Side-chain swaps in a minibinder against a bacterial dUTPase

A methionine on a surface strand marked the binding site on the target, a bacterial deoxyuridine 5'-triphosphate nucleotidohydrolase (dUTPase). Around it lay leucine and valine side chains, accessible backbone groups and a rim of acidic residues. All structures were computer models of the target with its binder, and all outcomes were predicted from them, not measured.

Target sequence: MDLEVLIIAQDGFEPIYAKPGDAGCDLRSTNELVIPAGERMLVHTGLKLAMPDGYVGLVHPRSGLAAKHGITVLNSPGTVDAGYRGEIMVTLLNTSAEDFHIEVGDRIAQLLFQKVERARFIAVNELPESSRGESGFGSSGRS

Starting binder, 70 residues: DEDLTFEEAQREHQYLAEQILRALEASGYRDPLLQRVYRIFRQAAALGEEYYYRQYVKYGRRFLARWRAR

Structure prediction before any mutation:
């Protein structure tokens, strides 16, 4: 069954899954903006939401903006806690040498929802043995 | 200036918006880039958020320096 998420959104700015099977829904800018070359900019989406406990919202860059224009989400994935009721804001980073202009309604990021666990930490003086041990990348063979 | 107070950033933002407007007027209100940059400054002022004042003071200074050097 689908996850039920309550939203408050400006008309025309509701998050939408553009195609069947898309993992993320579109986030749109409510403002016209410029992101200067090499700078970051905070972007309003006009979206507030309430997801059930045990879930997290993740704000990811759009692949097209990254590939074509060097635009990413600075703190990707932007983490939205289940209890957060404020506006979802997106921090975009322009890694290119050109200023990047955003129009009102442009899709500037995507939002994914996932189940997430809250750990209970048990402090110990020694960890159990494992086949990986303290071995790092590449020690277990071909990845 | 990175050390500006909120009130100083607001005043500098307004000053830069006025300079952009003067450049737009000199173009006969026809330059599309100046039109867009002026709209962005007006929108930032309408939002009234300290973050945007500071970011657009930085941008506005750089933009005008480049524009006048053309």
């Amino acid at each position: 069954m689908d996850l039920e998420v309550l939203i408050i959104a400006q008309d025309g700015f509701e998050p939408i899954y553009a195609k069947p099977g898309d993992a993320g829904c579109d986030l749109r800018s409510t403002n016209e903006l410029v992101i200067p070359a090499g700078e970051r900019m905070l972007v309003h989406t006009g979206l507030k939401l309430a997801m059930p406990d045990g879930y997290v919202g993740l704000v990811h860059p759009r692949s097209g903006l990254a590939a074509k224009h060097g635009i990413t989400v600075l703190n990707s994935p932007g983490t939205v806690d289940a209890g957060y009721r404020g506006e979802i804001m997106v921090t975009l980073l322009n890694t290119s040498a050109e200023d990047f202009h955003i129009e009102v309604g442009d899709r500037i990021a995507q939002l994914l929802f996932q189940k997430v666990e809250r750990a209970r930490f048990i402090a110990v003086n020694e960890l159990p043995e494992s086949s990986r041990g303290e071995s790092g990348f590449g020690s277990s063979g071909r990845s | 200036d990175e050390d500006l107070t909120f009130e100083e950033a607001q005043r500098e933002h307004q000053y830069l918006a006025e300079q952009i407007l003067r450049a737009l007027e000199a173009s006969g209100y026809r330059d599309p880039l100046l039109q867009r940059v002026y709209r962005i400054f007006r929108q930032a002022a309408a939002l009234g958020e300290e973050y945007y004042y500071r970011q657009y003071v930085k941008y506005g200074r750089r933009f005008l320096a480049r524009w006048r050097a053309r």

Binder helix 3 began with Tyr51, Tyr52, Gln55 and Tyr56 against that methionine, target Met41. Helix 2 rested Ile40 on target Glu32, Leu33 and Val34, while basic side chains from both helices paired with the acidic rim. Each trial made swaps in the best binder so far, called the reference, and was compared with it.

Trial 1 changed glutamate 49 to glutamine, glutamine 55 to glycine and tyrosine 56 to phenylalanine, and was predicted to diminish binding greatly. The original residues had hydrogen-bonded to target His44, the Arg40 backbone and the Val34 backbone, respectively. The variant could not be placed reliably, perhaps because glycine and phenylalanine lack the side-chain groups for such bonds.

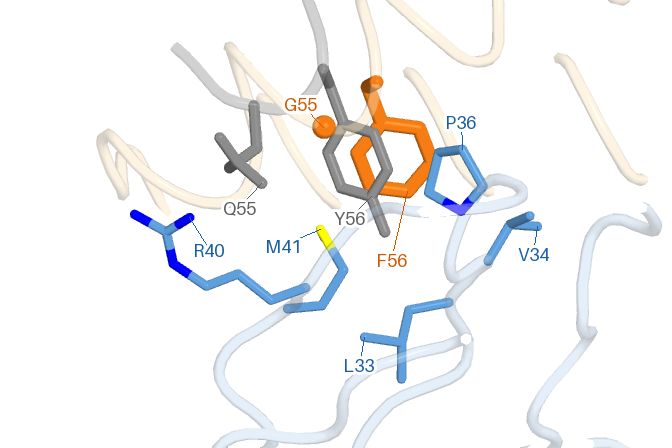
Tyrosine 56 to phenylalanine and glutamine 55 to glycine, with old side chains gray, new ones orange, and target Val34, Arg40 and Met41 blue. Dashes in these pictures mark polar contacts in a single prediction; the text goes by what most predictions agree on, which may be fewer bonds.

In trial 2, arginine 39 to glutamine with tyrosine 52 to leucine was strongly disfavored by the calculation. Binder Arg39 had formed a salt bridge with target Glu32, and binder Tyr52 had lain against target Leu33, Met41 and His44 while bonding to the Leu42 backbone. No dependable complex emerged, and the loss of either the charge or the ring could have been responsible.

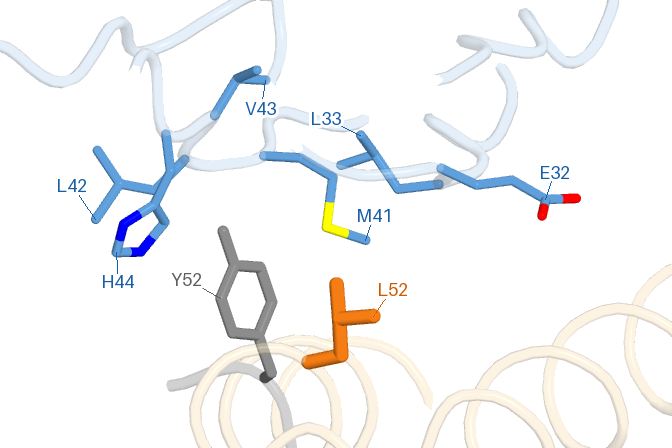
Tyrosine 52 to leucine, beside target Leu33, Met41, Leu42 and His44.

Trial 3 paired isoleucine 40 to valine with tyrosine 52 to glutamate and was inferior by the score. The new contacts were uncertain. Valine offers less surface to target Leu33 and Val34, and a carboxylate probably suited the tyrosine's largely nonpolar surroundings poorly.

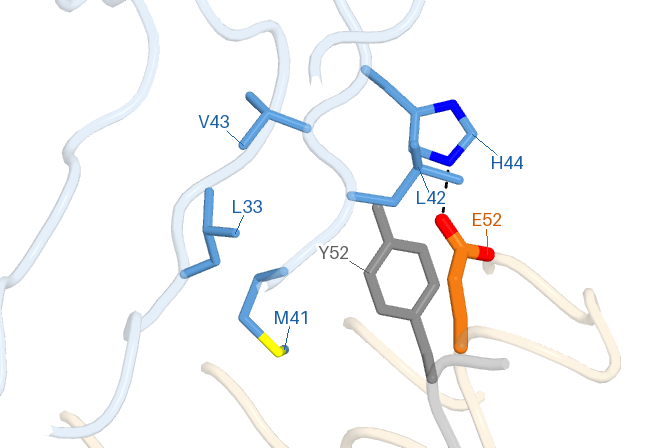
Tyrosine 52 to glutamate, with target Leu33, Met41 and His44.

With arginine 39 to lysine, leucine 47 to serine and glutamine 55 to phenylalanine in trial 4, the modelled interface deteriorated sharply. Lysine kept the charge that had paired with target Glu32, and binder Leu47 had only grazed target Asn31. Phenylalanine's inability to bond to the target Arg40 backbone was a plausible cause, but no trustworthy structure was available to check it.

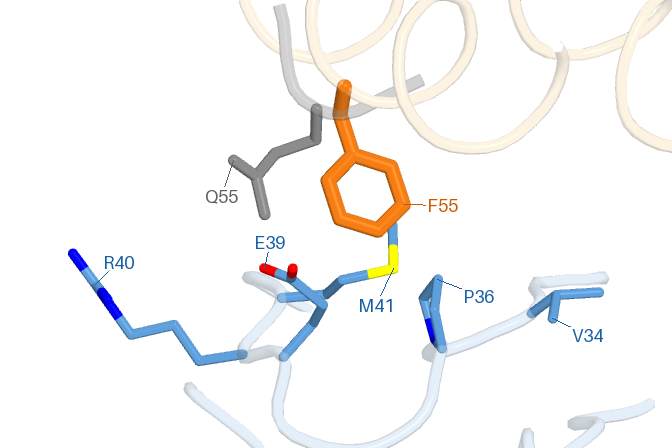
Glutamine 55 to phenylalanine, near target Glu39, Arg40 and Met41.

Trial 5, glutamine 14 to alanine and tyrosine 53 to leucine, was favored by the calculation and became the reference. Neither position touched the target consistently before or after, so the contacts did not explain the gain.

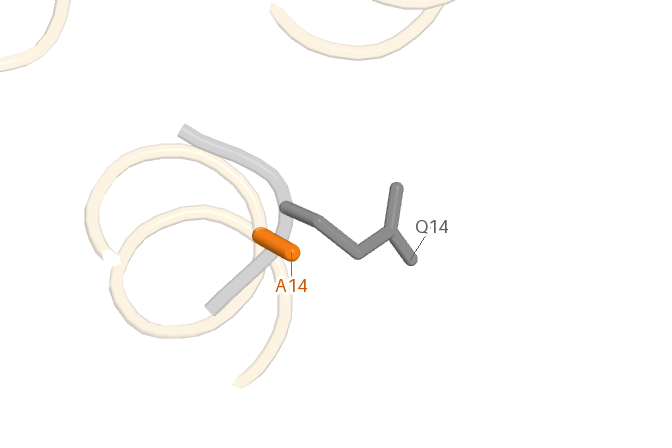
Glutamine 14 to alanine, with no target residue close enough to draw.

Leucine 21 to arginine and leucine 47 to methionine, in trial 6, were together predicted to boost binding and were kept. Binder position 21 made no stable target contact, while Met47 brushed target His44 as well as Asn31. Such light contact was too little to credit the methionine alone.

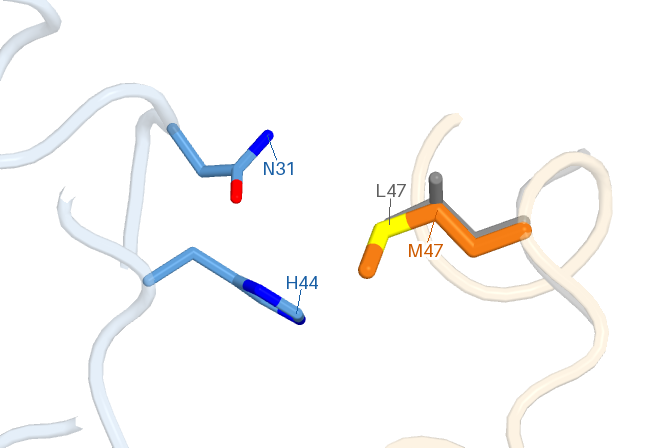
Leucine 47 to methionine, beside target Asn31 and His44.

Trial 7 combined alanine 9 to valine with tyrosine 38 to histidine and was far inferior by the score. Neither original residue had engaged the target steadily, yet the binder's placement became unreliable. The contacts offered no explanation.

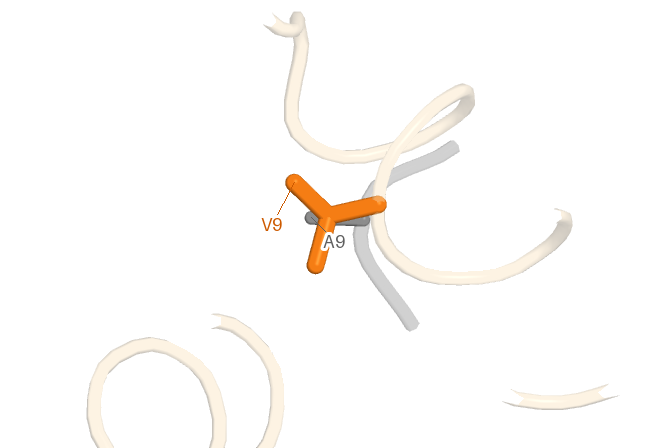
Alanine 9 to valine, overlaid on the earlier design's pose, with no target residue nearby.

The swaps of trial 8, glutamine 43 to methionine and tyrosine 56 to phenylalanine, were heavily disfavored by the calculation. They removed the amide and hydroxyl that had bonded to the target backbone at Glu32 and Val34. No convincing complex formed, suggesting that nonpolar groups of similar size could not replace one or both bonds.

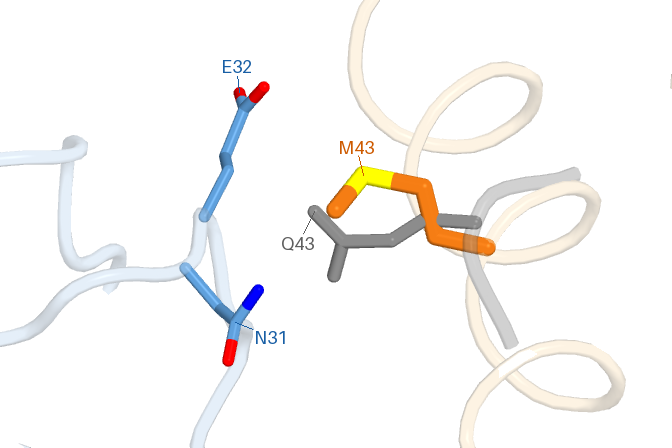
Glutamine 43 to methionine, overlaid on the earlier design's pose, with target Asn31 and Glu32.

Trial 9 changed only glutamate 49 to aspartate, and the modelled interface deteriorated. This binder loop residue lost its hydrogen bond to target His44, and binder Tyr51 lost one to the target Leu42 backbone. Aspartate has the same charge but is one carbon shorter, so reach appeared to matter.

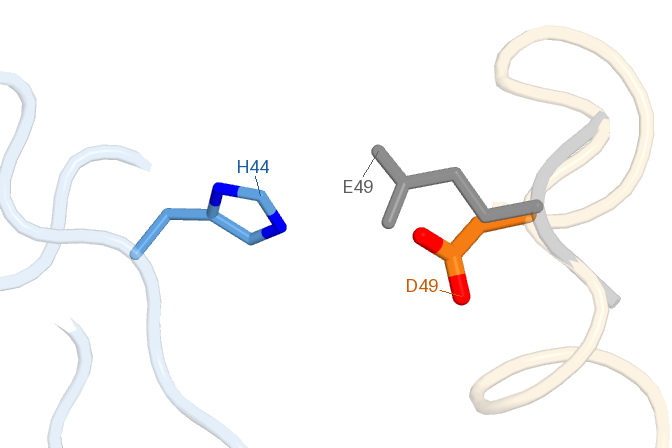
Glutamate 49 to aspartate, with target His44.

Alanine 17 to leucine, in trial 10, left the score essentially level and was not retained. Neither side chain at this helix 1 position made lasting contact with the target.

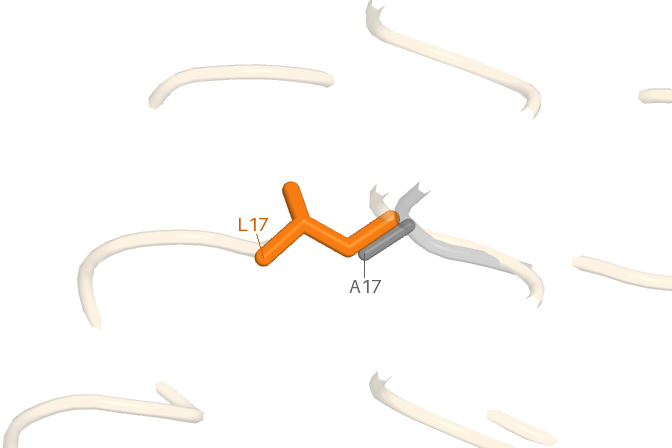
Alanine 17 to leucine, with no target residue in range.

Trial 11 introduced tyrosine 51 to proline and tyrosine 56 to histidine, which were predicted to diminish binding severely. Binder Pro51 gave up the contacts with target Met41 and Leu42, and may also have strained its helix. Binder His56 only skimmed target Met41 and no longer bonded to Val34, presumably being too short.

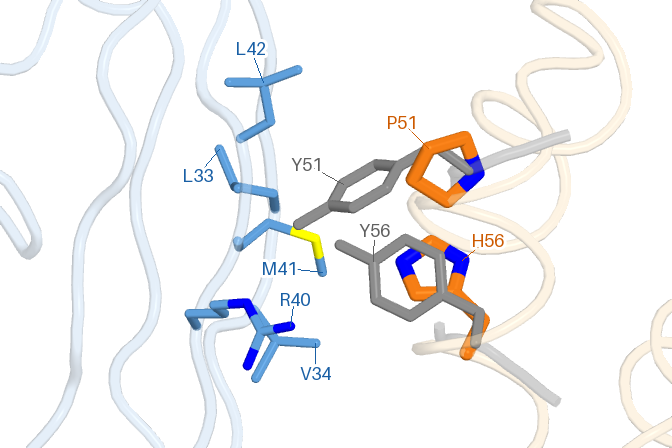
Tyrosine 56 to histidine and tyrosine 51 to proline, near target Val34, Met41 and Leu42.

In trial 12, arginine 39 to methionine with tyrosine 56 to leucine proved far inferior by the score. The bound arrangement was unresolved, but methionine could not form the salt bridge to target Glu32, nor leucine the hydrogen bond to target Val34. Either loss may have contributed.

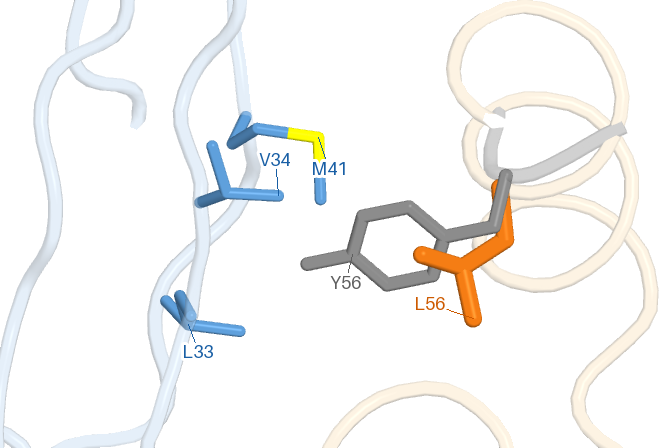
Tyrosine 56 to leucine, overlaid on the earlier design's pose, with target Leu33, Val34 and Met41.

Trial 13 changed alanine 9 to valine, arginine 22 to glutamate and tyrosine 29 to glycine; the modelled interface improved, and all three were carried forward. None held a target contact, although binder Tyr52 regained packing against target Leu33, possibly through a small shift in the fold. Since Val9 was tolerated here, the histidine swap became the likelier cause of the decline in trial 7.

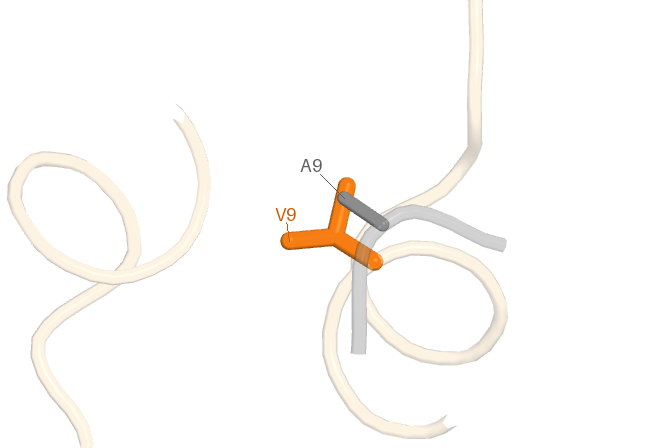
Alanine 9 to valine, with no target residue near enough to show.

Tryptophan 67 to isoleucine, in trial 14, was superior by the score and entered the reference. This helix 3 position had no regular target contact in either form. However, binder Tyr59 gained packing against target Asp99, and binder Arg62 traded its salt bridge with target Asp99 for one with Glu39, suggesting an indirect effect along the helix.

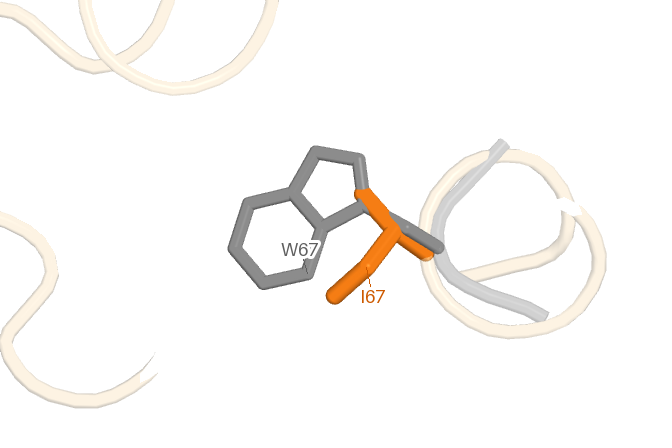
Tryptophan 67 to isoleucine, with no target residue nearby.

Trial 15, isoleucine 40 to lysine and glutamine 55 to phenylalanine, was strongly disfavored by the calculation. Binder Lys40 kept the old packing and added salt bridges to target Glu32 and Glu103, while Glu103 exchanged binder Arg36 for Arg39. Binder Phe55 lay against target Pro36, Glu39 and Met41 but lacked the bond to the Arg40 backbone. Binder Lys58 also lost its bridge to target Glu39, and binder Tyr59 its packing with target Asp99. The new contacts apparently did not offset these losses or the possible cost of partly burying a charge.

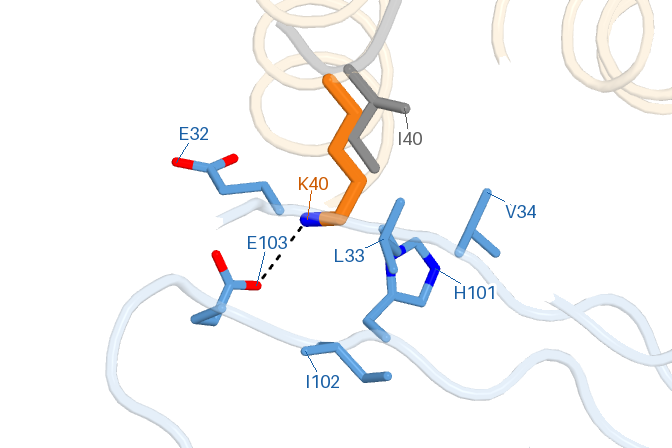
Isoleucine 40 to lysine, among target Glu32, Leu33, Val34, His101 and Glu103.

After tyrosine 52 to tryptophan and tyrosine 56 to glutamate in trial 16, the modelled interface deteriorated greatly. Binder Trp52 preserved much of the packing and the bond to target Leu42, whereas Glu56 disengaged from target Val34 and Met41. That pointed toward position 56, though the larger ring may have contributed to other losses, including the backbone bond made by binder Tyr51.

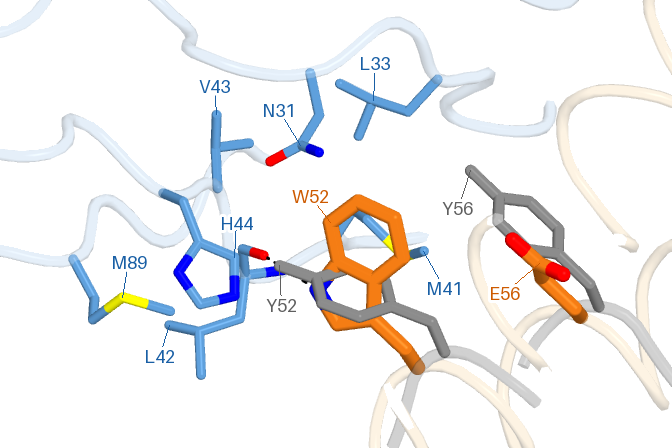
Tyrosine 52 to tryptophan and tyrosine 56 to glutamate, with target Leu33, Met41, Leu42 and His44.

Trial 17 joined isoleucine 40 to methionine with methionine 47 to valine and was predicted to diminish binding sharply. Binder Ile40 had covered target Glu32 through Val34, and binder Met47 had rested on target Asn31. The variant found no reliable position, perhaps because flexible methionine fitted less snugly at 40 or valine was too short at 47.

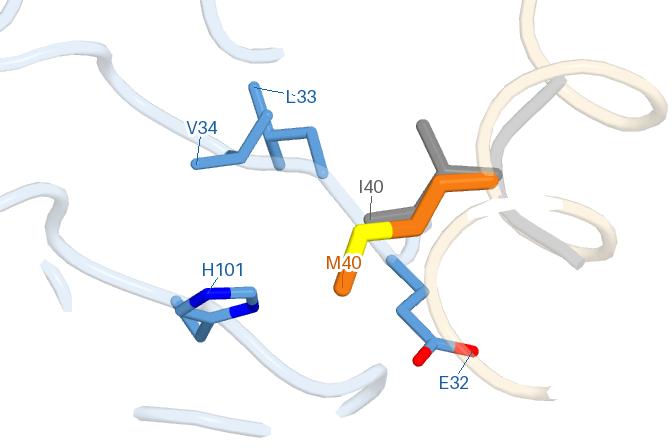
Isoleucine 40 to methionine, beside target Glu32, Leu33, Val34 and His101.

The best design overall came from trial 14. It had a confidently modelled interface and was far superior to the start by the score. It carried Val9, Ala14, Arg21, Glu22, Gly29, Met47, Leu53 and Ile67, of which only Met47 touched the target steadily.

Final binder: DEDLTFEEVQREHAYLAEQIREALEASGGRDPLLQRVYRIFRQAAAMGEEYYLRQYVKYGRRFLARIRAR

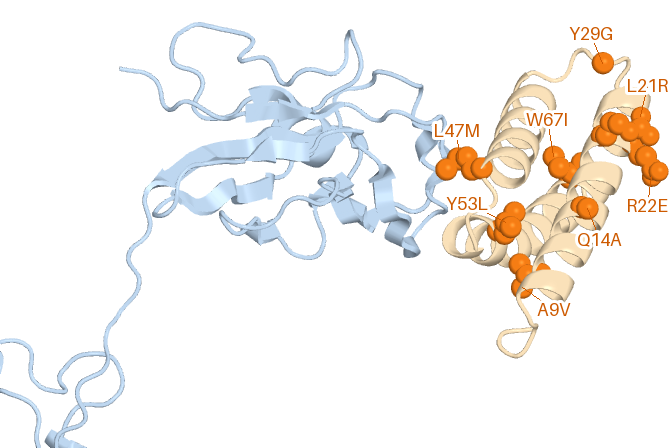
The final complex, with the target pale blue, the binder pale orange and side chains that differ from the start as orange spheres.

The predictions favored a binder that covered the nonpolar patch around target Met41 while hydrogen-bonding to the neighboring backbone. Binder Tyr51, Tyr52 and Tyr56 supplied both ring packing and bonds, the first two to target Leu42 and the third to Val34. Binder Gln43 and Gln55 added amides for the target backbone at Glu32 and Arg40. Branched, nonpolar Ile40 and aromatic Tyr59 of the binder covered target Val34, and binder position 49 did better with the reach of glutamate toward target His44. Positive charges at binder positions 36, 39, 58, 62 and 66 complemented target Glu32, Glu39, Asp99 and Glu103.

The calculation disfavored every variant that replaced binder Arg39, Ile40, Gln43, Tyr51, Tyr52, Gln55 or Tyr56, although those swaps always came in combinations and their separate costs remained unknown. The predictions thus argued against removing backbone-bonding groups, shortening contact residues or placing charges on the nonpolar patch. They favored keeping this core intact and varying positions at its edge or away from the target.